Target, a Pseudomonadota methylated-DNA--protein-cysteine methyltransferase (possibly a single domain): MADRKEKYHAIIASPCGMLGIVADDAVRCIDFLPARMAARSPATPLARATVRQLKAYFRDARWQFDLPLVLTGTEHQRRVWRVLQTIPVGEVLCYGDVARRLNSGARAVGGACGRNPLPIIVPCHRVVASNGLGGFSGGPVAHATDIKQWLLRHEGA

Starting binder, a nanobody (VHH): QVQLQESGGGLVQAGGSLRLSCAASERLFNFPLTGWYRQAPGKEREFVATIALAGITEYADSVKGRFTISRDNAKNTVYLQMNSLKPEDTAVYYCAADDLDSVEPGMYWGQGTQVTVSS

A model of the two together, with the target as the first chain:
């Protein structure tokens, strides 16, 4: 499966590198892409709105996303992602905190965070290990620690 | 009005080094991703290197290990250190930056600086 330009409805430059966005009737995917990937104008009205709101968030971390999302995953993954959406900007939870809320384990929560289809918008970066940052979602992501650290600093956390 | 000005190009023998600079008319914090591209005569402009605000760098395979991109936010300047230069590196080098103000893709481009590597 190629991470080719054609599957994304928008591809934009960001403080976190190039982002690919899949947004048709709902926002479905944000991927971190190689820098050599060419930018792409938003091909749908929702992709345009998503780009606008991401750029607003990058200008001001207090921007609150207002977009229709589809979060495809197991029931446990979706429960984790719903908890993430409750963590305010500038705040963090530990994996154990999320696990306790869900009667789950910290390792299982970490796995769910790593499978987050909509990083940045669904703030998995706001969940940290008790001894440091922990991992970061978005699939196989080069520089994942740098991205998470930048997002937390941007948010004042 | 964003302006990018490249400097540091010139003629150098193979194996030599050059450092290119790109001065921006606005703060580099306004440009989440900045980079270098190059165009040899009769060829398409190609990616060389980028640096994001998060510090993430990426390089074309042809320059990896020889070129280093960096930025100095206090001086509003992006650099490309080019070592172990080859004749194949001969091109006009362009600085490019993207911003946060538009939803449409579009880069601001400098006017370019010539790099010529003689054998």
């Amino acid at each position: 499966m190629a991470d080719r330009k054609e599957k994304y409805h928008a591809i934009i430059a960001s403080p976190c590198g190039m982002l690919g966005i899949v947004a048709d009737d709902a926002v479905r995917c944000i991927d971190f892409l190689p820098a050599r990937m060419a930018a792409r104008s938003p091909a749908t009205p929702l992709a345009r709105a998503t780009v606008r709101q991401l750029k607003a968030y990058f200008r001001d971390a207090r921007w609150q996303f207002d977009l229709p999302l589809v979060l495809t995953g197991t029931e446990h993954q979706r429960r984790v992602w719903r908890v993430l959406q409750t963590i305010p900007v500038g705040e963090v939870l530990c994996y154990g905190d999320v696990a306790r809320r869900l009667n789950s384990g910290a390792r299982a929560v970490g796995g769910a965070c790593g499978r987050n289809p909509l990083p940045i918008i669904v703030p998995c970066h706001r969940v940290v290990a008790s001894n440091g940052l922990g991992g970061f979602s978005g699939g196989p992501v080069a520089h994942a620690t740098d991205i998470k650290q930048w997002l937390l600093r941007h948010e004042g956390a | 009005q964003v302006q990018l000005q490249e400097s540091g190009g010139g003629l150098v023998q193979a194996g030599g080094s050059l450092r290119l600079s790109c001065a921006a008319s606005e703060r580099l914090f306004n440009f989440p991703l900045t980079g270098w591209y190059r165009q040899a005569p009769g060829k398409e402009r190609e990616f060389v290197a980028t640096i994001a605000l998060a510090g993430i760098t990426e390089y074309a395979d042809s320059v990896k290990g020889r070129f280093t991109i960096s930025r100095d936010n206090a001086k509003n300047t992006v650099y490309l250190q080019m070592n172990s230069l080859k004749p194949e590196d001969t091109a006009v080098y362009y600085c490019a930056a993207d911003d946060l103000d538009s939803v449409e893709p579009g880069m601001y481009w400098g006017q370019g600086t010539q790099v010529t590597v003689s054998s």

The site comprises the target's strand and loop residues from Ala13 to Met18, a loop spanning Leu33 to Pro42, a basic helical face from Arg48 to Arg59, and the region from His143 to Trp150. Each chain is numbered sequentially, without an antibody numbering scheme. All structures and binding outcomes are computationally predicted, not measured.

The first mutant of the starting design is Y59L+L100I+S102Y. In CDR2, Tyr59 has no stable target contact, while in CDR3, Leu100 rests against target Phe58, and the Leu100 and Ser102 backbones hydrogen-bond to target Arg59 and Lys55, respectively. The combination is strongly disfavored by the calculation. No reliable binding mode emerges, so the loss cannot be traced to one mutation.

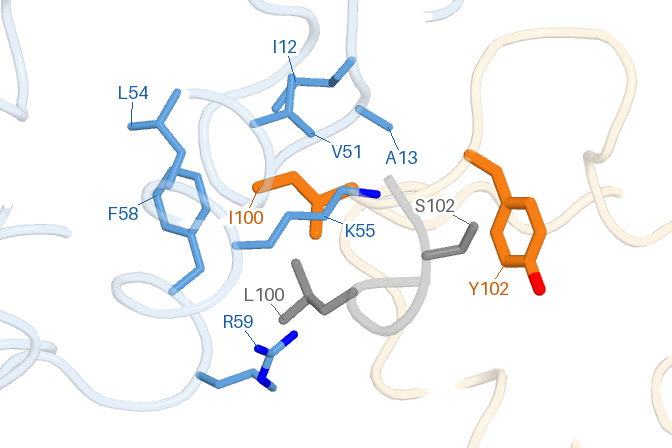
L100I and S102Y overlaid on the starting pose near target Lys55, Phe58 and Arg59, with old side chains gray, new ones orange and target residues blue. These views use one predicted model apiece and draw its polar contacts as dashes; only those that persist from model to model count as bonds in the text.

A52W enlarges a CDR2 alanine that only grazes target Ser14, Pro15 and Gly17. It is predicted to be deleterious. Trp52 reaches target Pro15, Gly17, Met18 and Ala35, but binder Leu33 loses target Met18, and binder Phe47 and Thr50 lose target Ala35. The indole probably makes room for itself at its neighbors' expense.

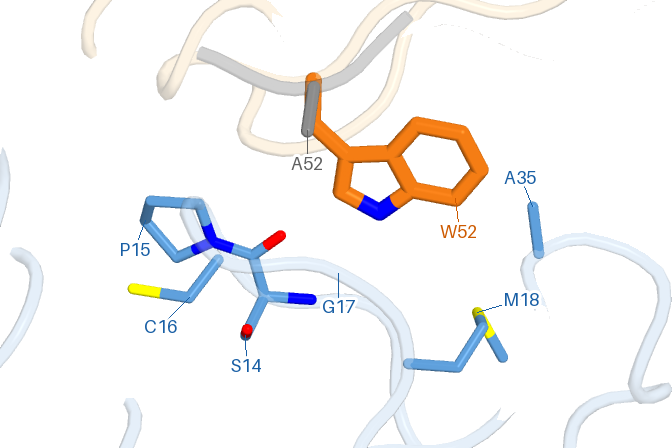
A52W beside target Pro15, Gly17, Met18 and Ala35.

V103Q replaces a CDR3 valine that lies against Arg48, Val51 and Arg52 of the target helix. This mutant is expected to be a weaker binder. Gln103 finds no lasting partner, and the backbone hydrogen bonds from binder Asp99 and Leu100 to target Lys55 and Arg59 disappear. A compact nonpolar side chain here may hold the surrounding loop against the helix.

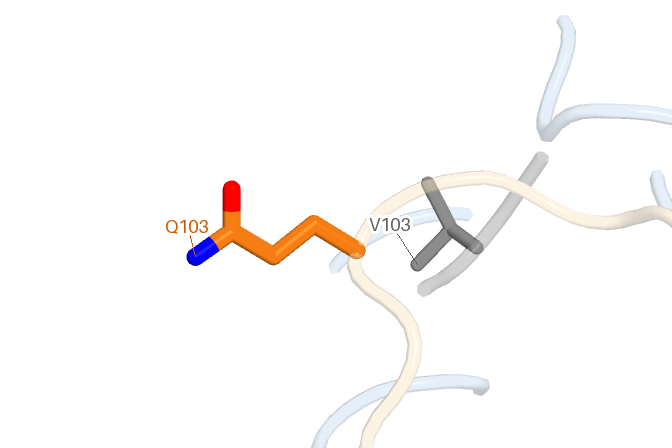
V103Q, with the starting binder overlaid on the mutant's pose.

In CDR2, A54I alters a residue that touches target Trp150 and shares a main-chain hydrogen bond with target Pro15. The calculation strongly disfavors it. Ile54 keeps both interactions and adds packing with target Pro15, Cys16 and Ile147, while binder Glu58 gains a salt bridge to target Arg36. However, binder Phe47 and Thr50 part from target Ala35, and binder Ile56 from target Cys16. The extra bulk seems to shift the binder, at a cost the new contacts do not repay.

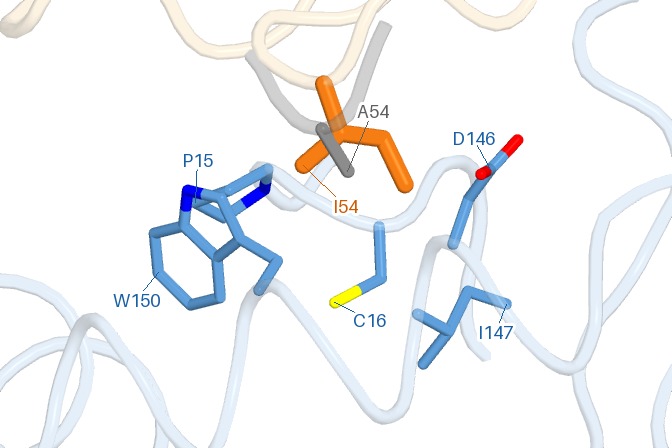
A54I among target Pro15, Cys16, Ile147 and Trp150.

L33Y+E58R+S102Y involves all three CDRs. Binder Leu33 contacts target Ala13 and Met18, Glu58 lies along target Pro34 and Ala35 and hydrogen-bonds to the latter's backbone, and Ser102 bonds to target Lys55. A much weaker binder is expected. The mutant cannot be placed on the target with confidence. Crowding by Tyr33 and charge reversal at position 58 are plausible causes, but neither is tested alone.

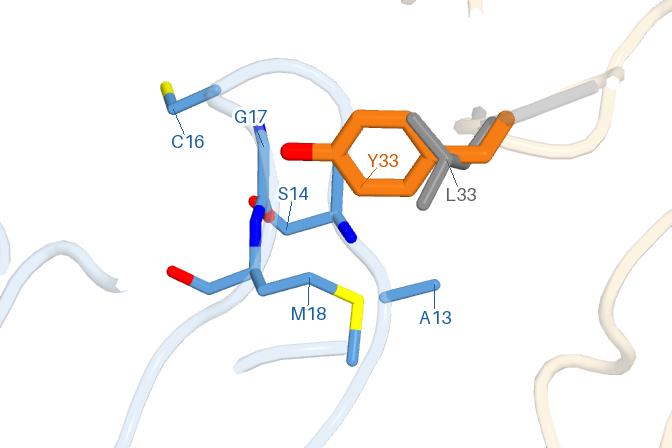
L33Y overlaid on the starting pose near target Ala13, Gly17 and Met18.

A52N+V103D+P105L changes Ala52 at the edge of the target's Pro15 loop, Val103 on the target helix, and CDR3 Pro105, which meets target Ala39, Arg40 and Ser41. The set is predicted to be highly deleterious. The calculation yields no dependable complex. A carboxylate in place of Val103 may forfeit nonpolar packing, as glutamine does, although the other mutations could also contribute.

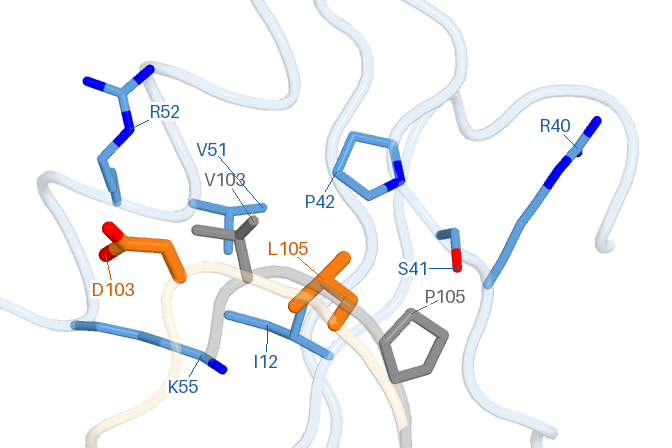
P105L and V103D with target Arg40, Ser41, Pro42, Val51 and Arg52.

L33I+Y59H pairs a change at the CDR1 leucine touching target Ala13 and Met18 with one at the noncontacting Tyr59. This mutant is favored by the calculation and becomes the running best, carrying both mutations forward. Ile33 retains the leucine's partners and adds target Gly17, whereas His59 makes no stable contact. The β-branched isomer may fit this surface better, even though binder Thr50 loses target Ala35 and binder Leu100 loses its packing with target Phe58 and its hydrogen bond to target Arg59.

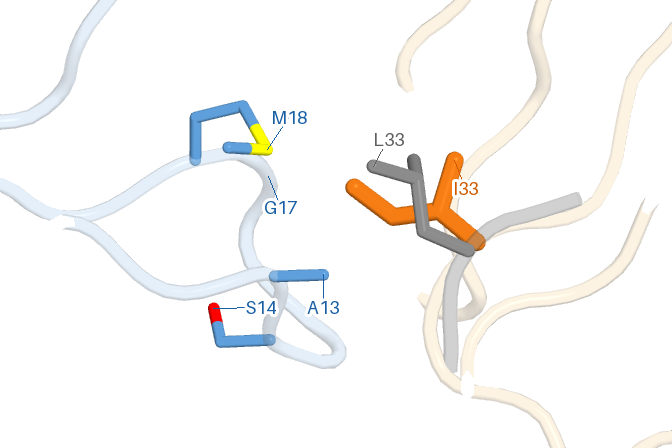
L33I against target Ala13, Ser14, Gly17 and Met18.

In F29E+P32A+G106V, only CDR1 Pro32 starts with steady contacts, to target Ala13, Ser14 and Pro15; Phe29 in CDR1 and Gly106 in CDR3 have none. Together the mutations are predicted to be beneficial, and all three enter the running best. Ala32 keeps target Ala13 and Ser14, Glu29 just brushes target Arg59, and Val106 stays clear. Binder Leu100 now meets target Pro15 and the binder Thr57 backbone bonds to target His143, while Val103 loses a contact with target Pro42. Resettled loops or an acid near the basic helix could be responsible, but the contributions cannot be separated.

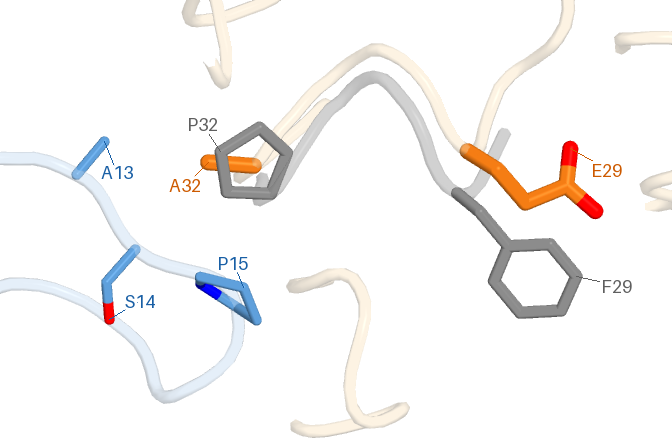
P32A and F29E, with target Ala13, Ser14 and Pro15.

E58Y+S102D+E104D changes three polar binder residues. Glu58 bonds to the target Ala35 backbone, Ser102 to target Lys55, and CDR3 Glu104 to target Ser41 while also forming a salt bridge with target Arg48. Relative to the running best, the mutant is disfavored by the calculation. Both aspartates preserve the earlier interactions, and Val103 gains packing with target Pro42 and Arg48. Tyr58 touches target Ala35 and His143 but lacks the hydrogen bond, which is a likely source of the penalty.

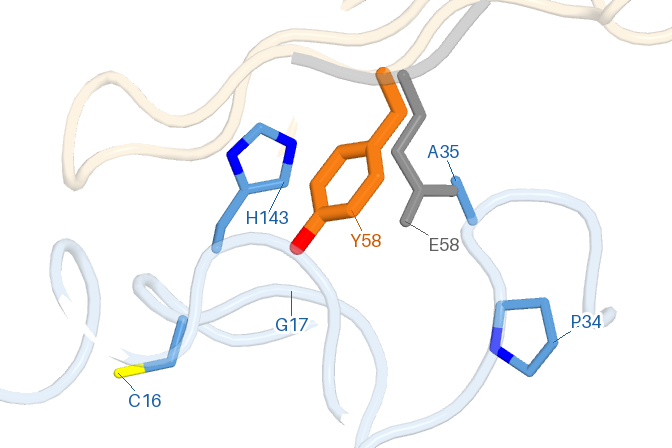
E58Y near target Pro34, Ala35 and His143.

H59Y restores the original tyrosine at a CDR2 position with no steady partner. The reversion is predicted to be neutral, and His59 is retained. Tyr59 likewise stays off the target, which implies that L33I supplies the benefit of L33I+Y59H.

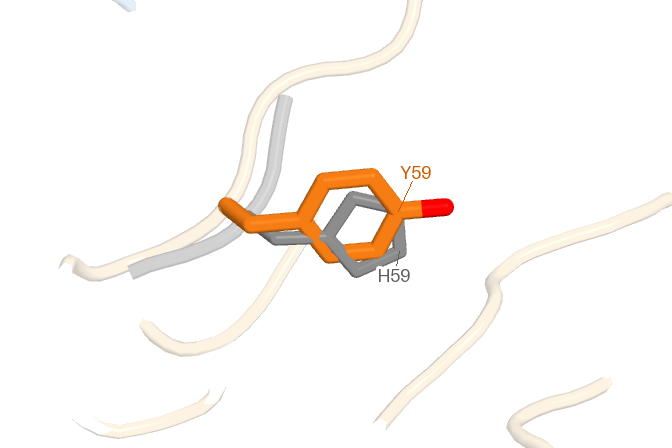
H59Y, with no target residue close enough to show.

I56S shortens a CDR2 side chain that contacts target Cys16, His143 and Ile147. Predicted binding is essentially unchanged, so the running best keeps Ile56. Ser56 touches only His143, suggesting that the lost hydrophobic contacts contribute little on balance.

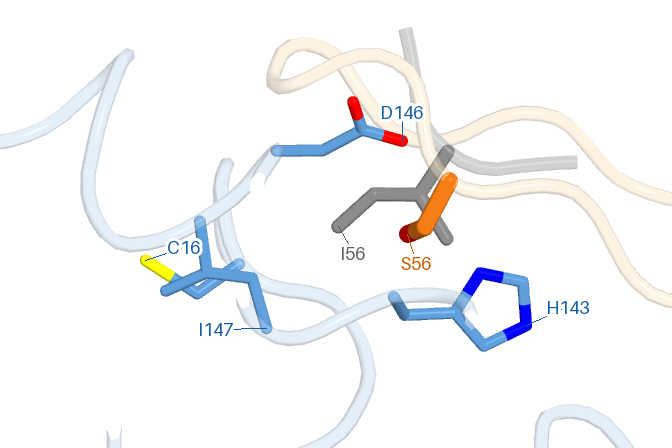
I56S beside target Cys16, His143 and Ile147.

E58Y+E104W removes two binder carboxylates, one bonded to the target Ala35 backbone and the other to target Ser41 and Arg48. The result is expected to be a weaker binder. Tyr58 lies against target Pro34 and Ala35, and Trp104 against target Ser41 and Pro42, but the glutamates' polar interactions are gone, as is the bond from the binder Asp99 backbone to target Lys55. Aromatic packing apparently does not make up for them.

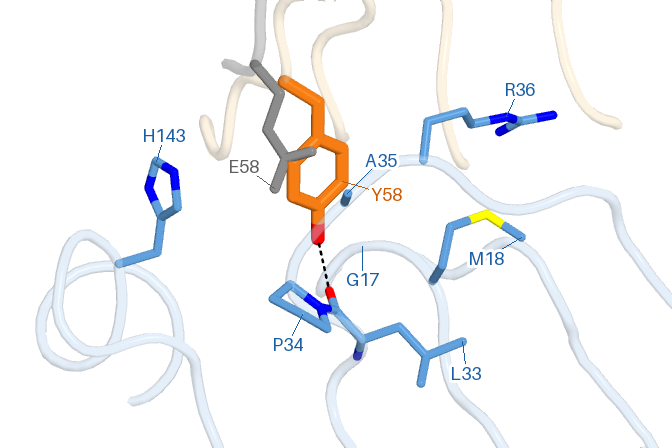
E58Y alongside target Pro34, Ala35 and Arg36.

T57Q alters the CDR2 residue whose backbone bonds to target His143. The calculation neither favors nor disfavors it, and it is not adopted. Gln57 makes the same bond, consistent with an interaction that does not use the side chain.

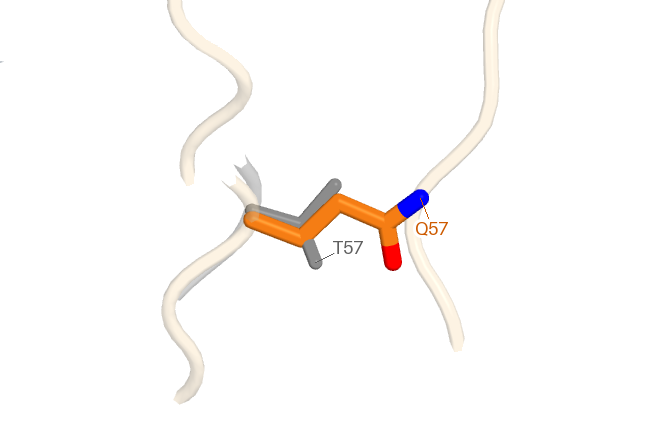
T57Q in CDR2 of the binder.

L53A+T57N trims the CDR2 leucine resting on target Pro15 and again replaces Thr57, the partner of target His143. The pair is predicted to be deleterious. Ala53 still reaches Pro15, but Asn57 loses the hydrogen bond and scarcely meets His143. New contacts from binder Asn30 to target Arg59 and from Val103 to target Pro42 do not compensate. Reduced coverage of the proline, the missing bond, or both may be the cause.

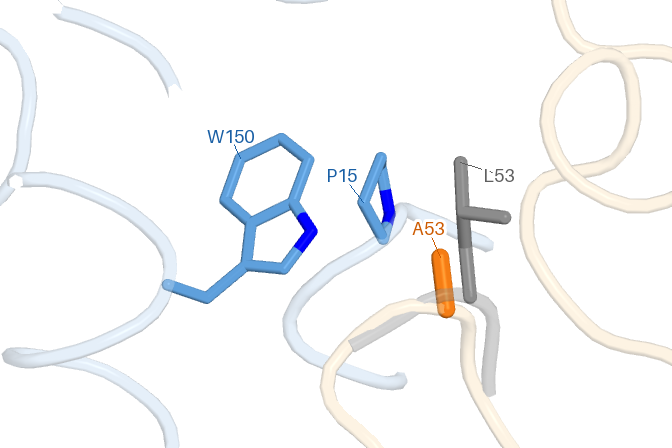
L53A near target Pro15 and Trp150.

M107R places a charge at a CDR3 position where methionine has no stable target contact. The mutant is expected to be a stronger binder and becomes the running best. Arg107 also has no steady partner, and the binder Asp99 backbone loses its bond to target Lys55, so the contacts do not explain the gain.

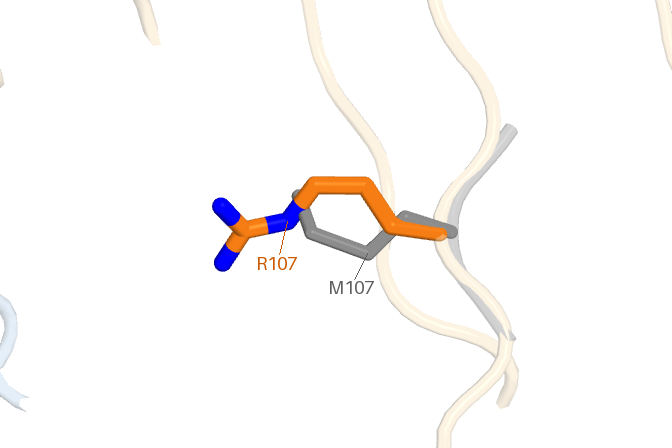
M107R in CDR3 of the binder.

T57L puts a nonpolar side chain on the residue bonded through its backbone to target His143. The effect is predicted to be neutral, and Thr57 stays. Leu57 maintains the bond, although binder Leu100 loses packing with target Arg59. As with glutamine, substitution seems tolerated when the main-chain interaction survives.

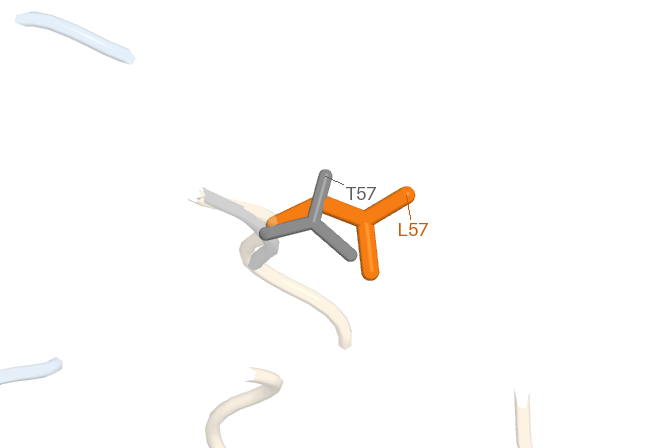
T57L, with no target residue close enough to show.

The best design overall is F29E+P32A+L33I+Y59H+G106V+M107R. Its interface is modelled with confidence, and it is expected to be a much stronger binder than the starting design.

Its sequence is: QVQLQESGGGLVQAGGSLRLSCAASERLENFAITGWYRQAPGKEREFVATIALAGITEHADSVKGRFTISRDNAKNTVYLQMNSLKPEDTAVYYCAADDLDSVEPVRYWGQGTQVTVSS

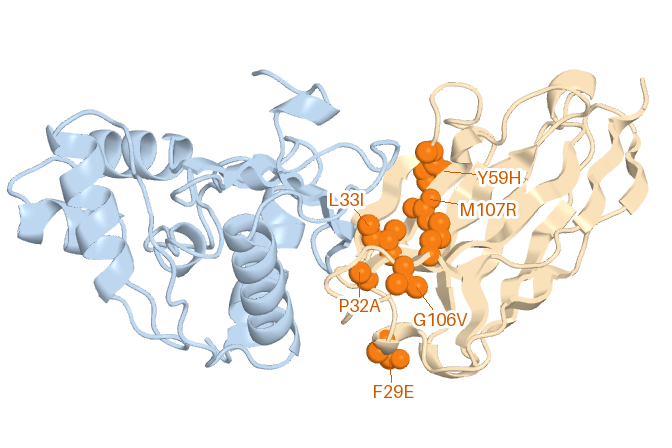
The complete complex, with the target pale blue, the binder pale orange and side chains that differ from the start as orange spheres.

For this target, the predictions favor a close, uncrowded fit around its Ala13 to Met18 segment. The binder provides this with isoleucine at position 33, alongside Ala32 and Leu53, and with small residues at positions 52 and 54, where added bulk is disfavored despite making more contacts. Along the target's basic helix, the preferred design has a compact nonpolar Val103, backbone hydrogen bonds from Leu100 and Ser102 to target Lys55, and acids at positions 101 and 104 paired with target Arg59 and Arg48. At target Ala35, it combines packing by binder Phe47 and Thr50 with a hydrogen bond from Glu58.

The calculations argue against enlarging binder positions 52 and 54 or making position 103 polar. They also discourage aromatic replacements for the acids at 58 and 104, though that evidence comes only from combined mutations. Binder positions 56, 57 and 59 accept the single substitutions tried, and arginine is favored at position 107 without any steady target contact.